User: What surface does this minibinder cover? It has 66 residues, and its target is a carboxymuconolactone decarboxylase family protein from an unclassified Mesorhizobium.

Target: MQQGFDFQTAESAFDAVNAVRALEEAVKNCGFEQSLIVLVKMRASQINGCAWRIHSHIRNARFHGQTEERLRVLHAWRDPAMPFSARERAALAWTEALTVLSTTHVTDAIHQQAREQFDRDELAKLTLLVGTTNLWDRLSIGFRSVLHAAGEACSDGRSTGCTCSATIVPVDVRYAQRRRKQPASSRT

Starting binder: GLSYAERIEILAKKLKIAEDKYDKYLEMDTKADGKTRAILKKLIEALDTKAGDLKTAIFYNSIMAQ

Predicted structure:
């Protein structure tokens, strides 16, 4: 029992993945408004092209009061005509700067815009939210992890010869589509 | 023992059950009054946490199946 068998399982990787899950829950529960959290998650996953996580975020966005119309135009949030508040725009600018990092990804102007809307504690929380979202996107994309919407009349997702909205790279598991919702709450 | 693929199938079935309940309660929430909405919100939050844990387990087993 003791003889390294427990140490030769993938227990450490499991523990690390669960630590990322716990960080995600802590960020959800830090008191940040949930409607903003779902916008940030959605935008980061759009930029990263993580279809699986985008699909999960849509359900959570609806629960937290984001309309289909707002989500449809989220990619164009910089247009002044689009229906996003100054606080939402500051969060989205921050999200994009931290998602597509380069030598100059957080300009003084972006930082000043963020500080006009978020105090230091809120900005730290927002930064952790963006980082955690990007971490999950990288894990999902890097390992080609996919979850299909369960109950769709699709064939095996491995080769996906079906005509449904199969934007998902196949794995043996294709049923689950997790609804991601407000981080402040908690439990199902 | 179960293979990683078999574990994923079991977890995915549990996830579908949780998500179907989530979607049902979400629909009821859009039509509920304040007291009923508070109760539904707690139920939806509990289901979201369960779904998150199941998705995490599925993700881990998917890595290991590669």
């Amino acid at each position: 029992m003791q003889q390294g068998f427990d140490f030769q399982t993938a227990e450490s990787a499991f523990d690390a993945v669960n630590a990322v899950r716990a960080l995600e829950e802590a960020v959800k529960n830090c008191g940040f408004e949930q409607s903003l959290i779902v916008l940030v998650k959605m935008r980061a996953s759009q930029i990263n092209g993580c279809a699986w996580r985008i699909h999960s975020h849509i359900r959570n966005a609806r629960f937290h009061g984001q309309t289909e119309e707002r989500l449809r135009v989220l990619h164009a949030w910089r247009d002044p005509a689009m229906p996003f508040s100054a606080r939402e725009r500051a969060a989205l600018a921050w999200t994009e700067a931290l998602t597509v990092l380069s030598t100059t990804h957080v300009t003084d102007a972006i930082h000043q815009q963020a500080r006009e809307q978020f105090d230091r504690d809120e900005l730290a929380k927002l930064t952790l939210l963006v980082g955690t979202t990007n971490l999950w996107d990288r894990l999902s994309i890097g390992f080609r992890s996919v979850l299909h919407a369960a109950g769709e009349a699709c064939s095996d997702g491995r080769s996906t010869g079906c005509t449904c909205s199969a934007t998902i790279v196949p794995v043996d598991v294709r049923y689950a589509q997790r609804r991601r919702k407000q981080p402040a709450s908690s439990r199902t | 023992g179960l293979s990683y693929a078999e574990r994923i199938e079991i977890l995915a079935k549990k996830l579908k059950i949780a998500e179907d309940k989530y979607d049902k309660y979400l629909e009821m929430d859009t039509k509920a009054d304040g007291k009923t909405r508070a109760i539904l919100k707690k139920l939806i939050e509990a289901l979201d946490t369960k779904a998150g844990d199941l998705k995490t387990a599925i993700f881990y087993n998917s890595i290991m199946a590669q």

Model: Its two helices lie across a largely helical surface that mixes aromatic and aliphatic side chains with arginines and other polar residues. All structures and outcomes here are computed, not measured. Each round makes substitutions in the reference, the best binder so far.

User: Binder Ala46, in the second helix, has no steady target contact. Does Ala46Ser bring about stronger binding than the start?

Model: No; predicted binding roughly matches the reference, which stays. The pose shifts, but serine finds no partner either, which may explain the indifference.

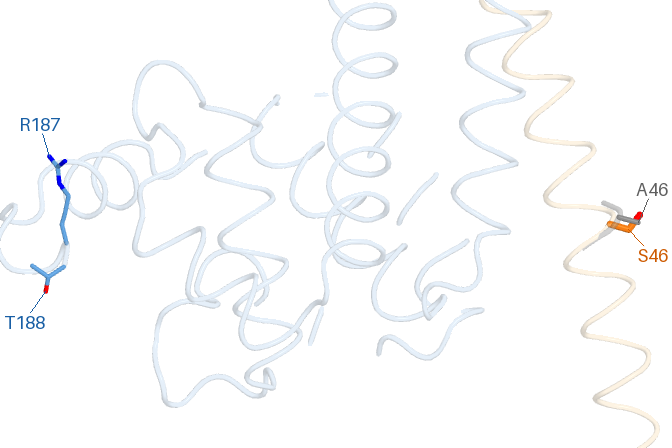
Ala46Ser with target Arg187 and Thr188, showing the old side chain in gray, the new in orange and target residues in blue. The close-ups each come from a single predicted structure, whose polar contacts are dashed; the text counts only contacts that most of the models share.

User: In the first helix, Lys16 has no regular partner, while Leu26 rests against target Arg62 and Phe63. How would you describe the impact of Lys16Thr with Leu26Gln?

Model: Negative, most likely, and no reliable pose is predicted. Polar glutamine may be a poor replacement for leucine beside an aromatic ring, though neither substitution is tested alone.

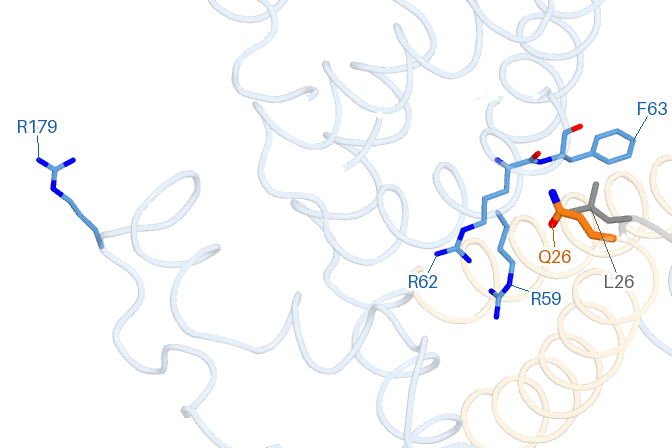
Leu26Gln with target Arg59, Arg62 and Phe63.

User: In the second helix, Ile44 touches target Phe63, and Met64 makes no lasting contact. Is binding diminished with Ile44Ser and Met64Ile?

Model: Yes, predicted binding is diminished, and the binder's placement becomes uncertain. Serine may remove useful hydrophobic cover from target Phe63, but Met64Ile could also contribute.

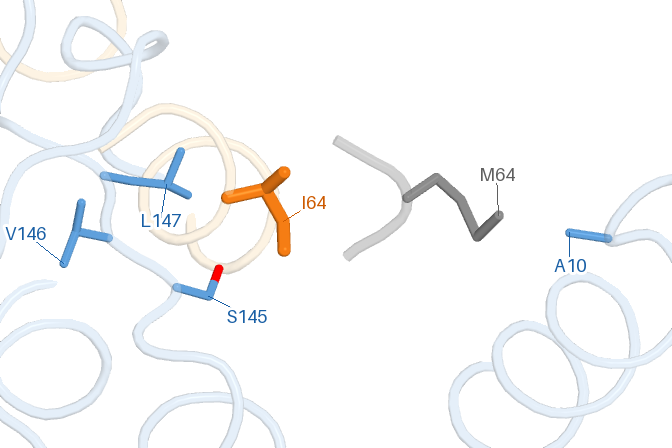
Met64Ile, laid onto the reference pose, with target Ala10, Ser145, Val146 and Leu147.

User: On that helix, Lys41 touches target Phe63, Glu45 has no steady partner, Thr49 has a backbone hydrogen bond with target Arg21, and Phe59 meets target Val17, Trp136, Leu139 and Phe143. Evaluate Lys41Thr, Glu45Arg, Thr49Asp and Phe59Leu together: better, worse or equivalent?

Model: About equivalent in the predictions, so the start remains the reference. Thr41 and Asp49 preserve the old contacts, and Arg45 adds none. Leu59 keeps only target Trp136 and Leu139. Binder Ile58 gains target Trp52, while binder Asp48 loses its salt bridge to target Lys28. Gains and losses may cancel.

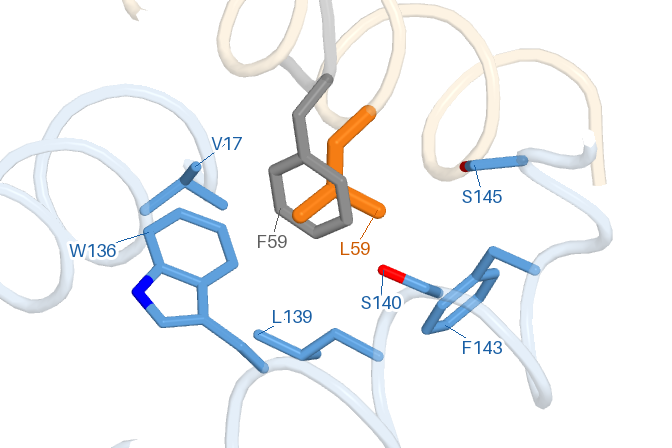
Phe59Leu with target Val17, Trp136, Leu139 and Phe143.

User: Binder Phe59 therefore still sits on that hydrophobic patch. Compared with the reference, does Phe59Ile alone improve binding?

Model: Yes, predicted binding improves greatly, and this becomes the reference. Ile59 nestles against target Trp52, Trp136 and Leu139. As the pose shifts, binder Thr56 reaches target Trp136, binder Ile58 meets target Trp52, and binder Ser62 hydrogen-bonds to target Ser145. A compact side chain branched near the backbone probably lets this stretch of helix settle more snugly.

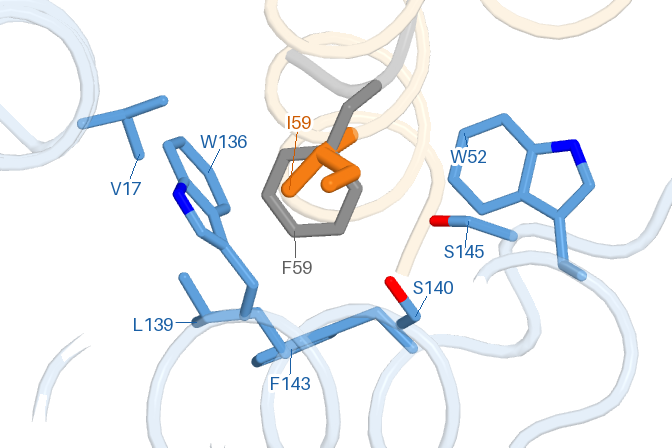
Phe59Ile with target Trp52, Trp136, Leu139 and Ser145.

User: Binder Asp29, in the first helix, and Ala38, in the second, lack steady contacts. Asp48 pairs with target Lys28, and Gly52 grazes target Arg21. Do Asp29Tyr, Ala38Glu, Asp48Glu and Gly52Asp bring stronger binding?

Model: Yes, stronger binding is predicted, and all four carry forward. In a shifted pose, Tyr29 leans on target Phe63, and Glu48 packs and hydrogen-bonds with target Asn60 and His64. Asp52 lies against target Arg21 and takes over the salt bridge to Lys28, despite the target's like-charged Glu25 nearby. Glu38 stays free. The added packing may help, but no single substitution can be credited.

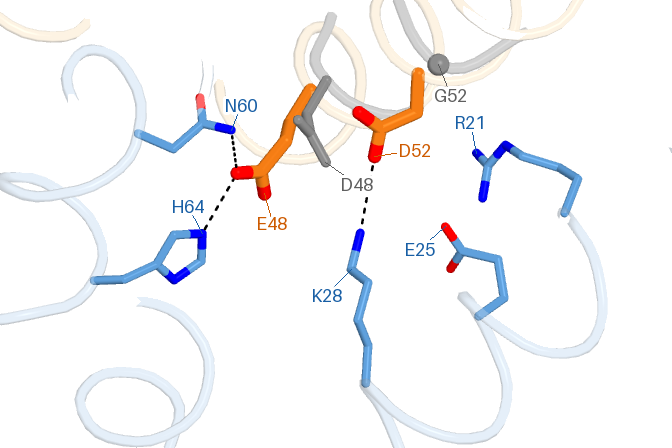
Asp48Glu and Gly52Asp with target Arg21, Glu25, Lys28, Asn60 and His64.

User: Late in the second helix, Asn61 has no regular partner, while Ser62 touches target Phe143 and hydrogen-bonds to target Ser145. What is the impact of Asn61Leu with Ser62His?

Model: Negligible, the predictions suggest, so neither is kept. Leu61 finds no partner. His62 rests against target Ser145, perhaps offsetting the lost hydrogen bond and ring contact.

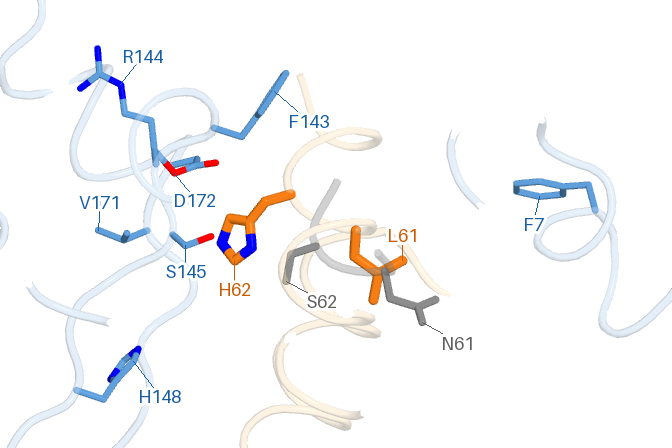
Ser62His and Asn61Leu with target Phe7, Phe143, Ser145 and His148.

User: Asp23, in the first helix, forms a salt bridge with target Arg59, and binder Asn61 remains unengaged. Is binding diminished with Asp23Gln and Asn61Tyr?

Model: Yes, modelled binding is diminished. The pose moves, Gln23 only brushes target Arg62, and Tyr61 makes no steady contact. Losing the charge pair is the likeliest cause, though it is not isolated.

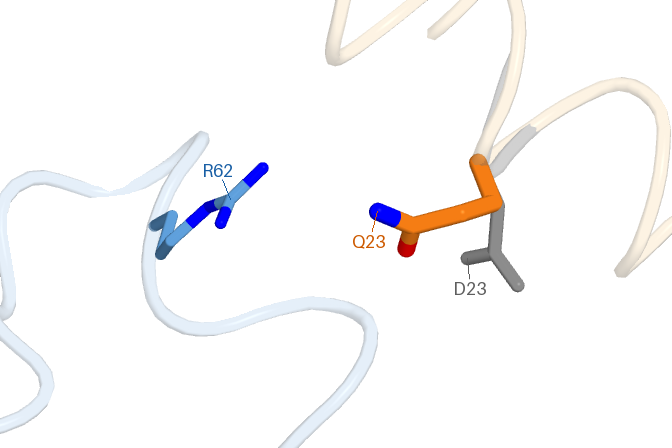
Asp23Gln with target Arg62, the old binder laid onto the new pose.

User: Binder Tyr29 touches target Phe63, Asp53 pairs with target Arg21, Tyr60 covers target Ala13 and Phe14, and Asn61 is free. Evaluate Tyr29Glu, Asp53His, Tyr60Thr and Asn61Leu: better, worse or equivalent?

Model: A worse binder, by prediction. Glu29 leaves target Phe63, His53 scarcely reaches target Arg21, and Thr60 retains only target Phe14. Binder Asp52 also loses its salt bridge as the pose shifts. Reduced aromatic packing and charge pairing plausibly share the blame.

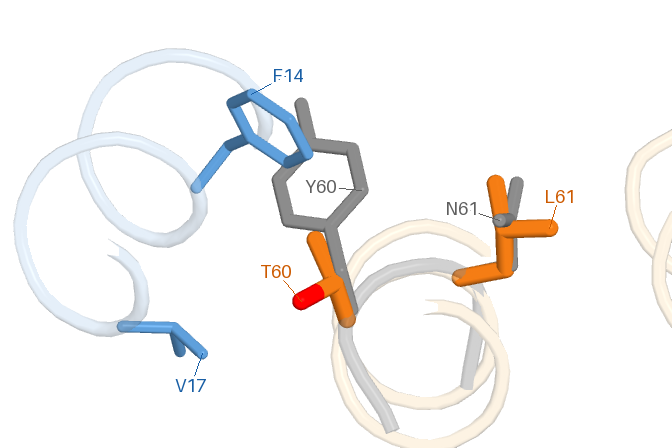
Tyr60Thr and Asn61Leu with target Phe14 and Val17, the old binder laid onto the new pose.

User: Arg7, early in the first helix, has no stable contact, and binder Asp53 has its salt bridge to target Arg21. Do Arg7Ile and Asp53Glu improve on the reference?

Model: No, computed binding declines. Ile7 skims target Val171 and Glu53 keeps the salt bridge, but binder Thr56 loses target Trp136. The longer acid may nudge the helix out of place, although Arg7Ile could also drive the shift.

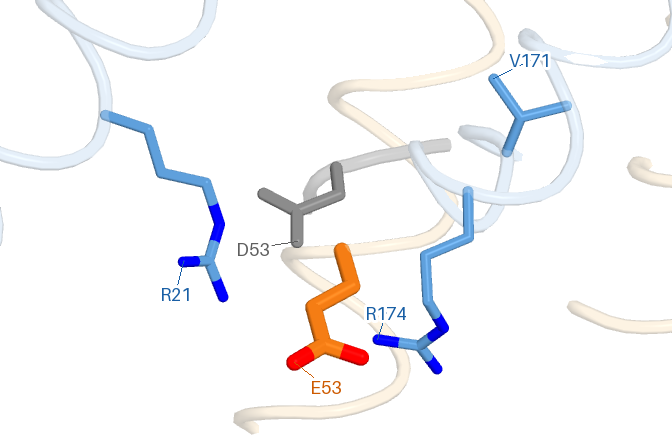
Asp53Glu with target Arg21, Val171 and Arg174.

User: Binder Ile59 sits against target Trp52, Trp136 and Leu139, and the terminal Gln66 touches target Phe143. Do Ile59Pro and Gln66Ile bring stronger binding?

Model: No, predicted binding weakens sharply, with no dependable pose. Proline lacks the backbone hydrogen that a helix needs and probably distorts this stretch. The share due to Gln66Ile is unknown.

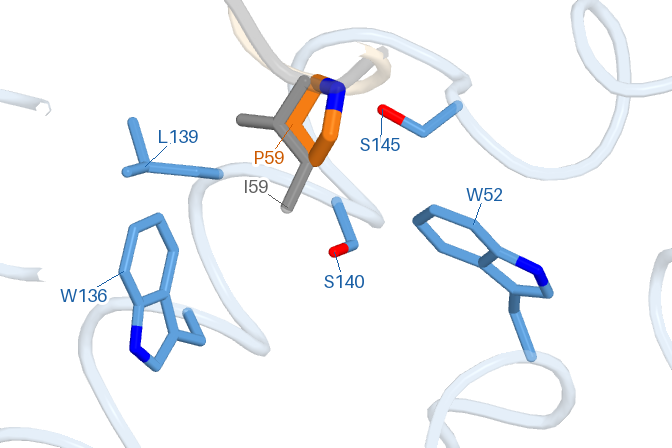
Ile59Pro, laid onto the reference pose, with target Trp52, Trp136 and Leu139.

User: Thr30, in the first helix, lacks a steady partner, while binder Glu48 hydrogen-bonds to target Asn60 and His64. How would you describe the impact of Thr30Leu with Glu48Asp?

Model: Positive, most likely: predicted binding improves, and this is the new reference. Yet Leu30 merely grazes target Arg62, Asp48 hardly reaches target Asn60, and binder Asp52 loses its salt bridge to target Lys28. The contacts do not explain the gain.

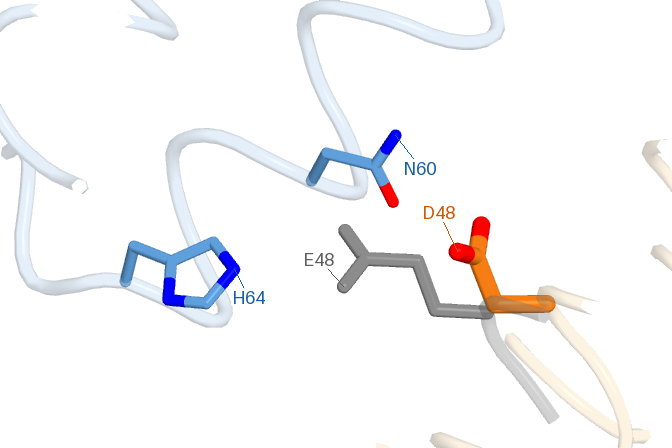
Glu48Asp with target Asn60 and His64.

User: Binder Lys41 touches target Phe63, Asp48 brushes target Asn60, Ile59 occupies its hydrophobic patch, and Ile63 meets target Phe143. Is binding diminished with Lys41Ile, Asp48Thr, Ile59Leu and Ile63Arg?

Model: Yes, severely in the predictions, and no trustworthy pose emerges. Leucine may fit less well than isoleucine, and arginine brings charge to a hydrophobic contact, but the four effects cannot be separated.

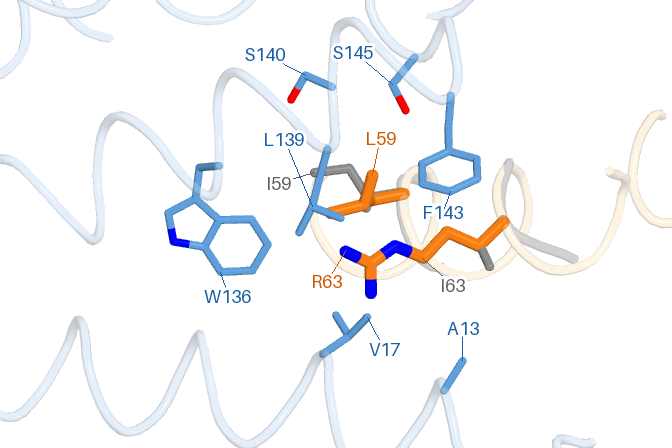
Ile59Leu and Ile63Arg, laid onto the reference pose, with target Val17, Trp136, Leu139 and Phe143.

User: Glu27, in the first helix, forms a salt bridge with target Arg62, and binder Lys41 lies against target Phe63. Evaluate Glu27Trp with Lys41Trp: better, worse or equivalent?

Model: A far worse binder, as modelled. Trp27 has no steady partner, while Trp41 still touches target Phe63 and binder Asp23 gains packing against target Arg59. The lost salt bridge and the added bulk may both contribute to a poorer pose.

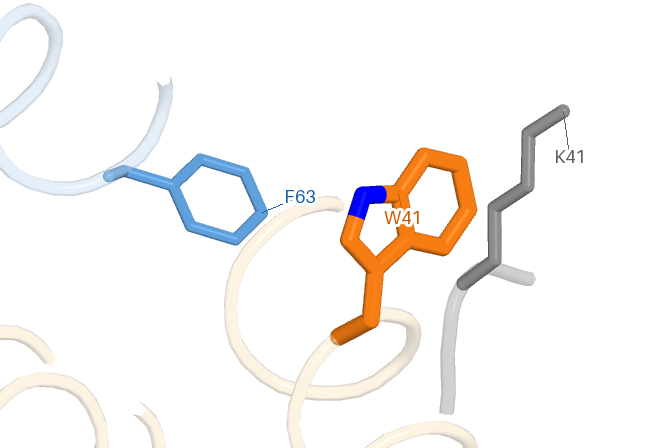
Lys41Trp with target Phe63.

User: Glu38, in the second helix, makes no lasting target contact. Does Glu38Ala improve binding over the reference?

Model: No, predicted binding is on a par, and Glu38 stays. Alanine is equally unengaged, suggesting that this position contributed little when it first changed.

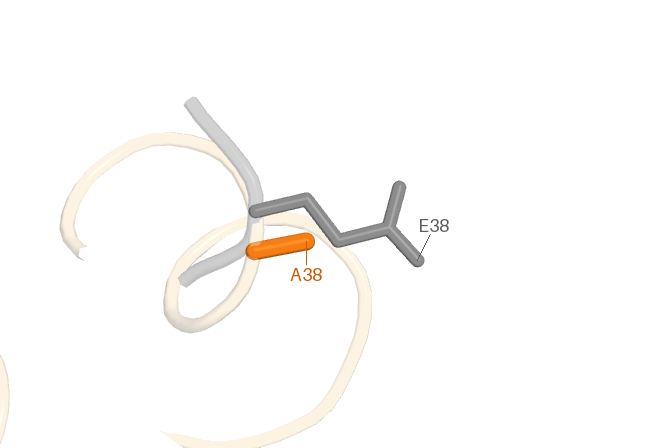
Glu38Ala, with no target residue near enough to draw.

User: Which design ranks best overall?

Model: The one carrying Asp29Tyr, Thr30Leu, Ala38Glu, Gly52Asp and Phe59Ile, with position 48 back at aspartate. It is predicted to bind far better than the start, with a confidently modelled interface.

Best binder: GLSYAERIEILAKKLKIAEDKYDKYLEMYLKADGKTREILKKLIEALDTKADDLKTAIIYNSIMAQ

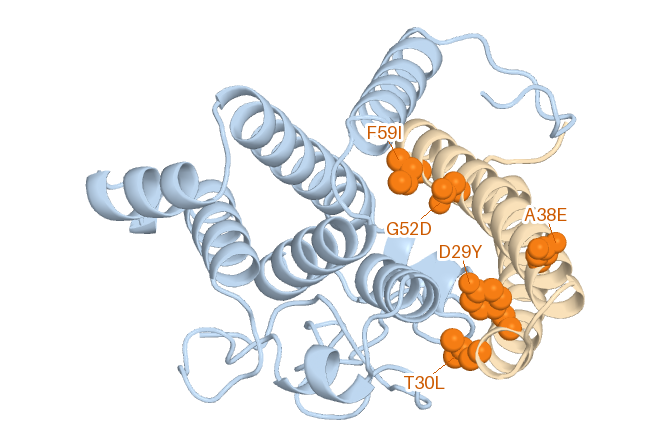
The final complex, with the target pale blue, the binder pale orange and side chains that differ from the start as orange spheres.

User: What does this target want from a binder?

Model: Most clearly, the predictions favor isoleucine at binder position 59, against target Trp52, Trp136 and Leu139. Nearby, they favor hydrophobic or aromatic side chains: binder Ile58 on target Trp52, Tyr60 on target Ala13 and Phe14, and Ile63 on target Phe143. Binder Leu26, Tyr29 and Ile44 form a second cluster around target Phe63.

They also favor acids facing the target's arginines: binder Glu19 and Asp23 at Arg59, Glu27 at Arg62, and the short Asp53 at Arg21. Binder positions 38 and 46 tolerate the changes tried.

The warnings come from combined substitutions and are less certain. The predictions argue against proline in the contact helix, polar replacements in either hydrophobic cluster, tryptophans at binder positions 27 and 41 together, and removing the acids that pair with those arginines.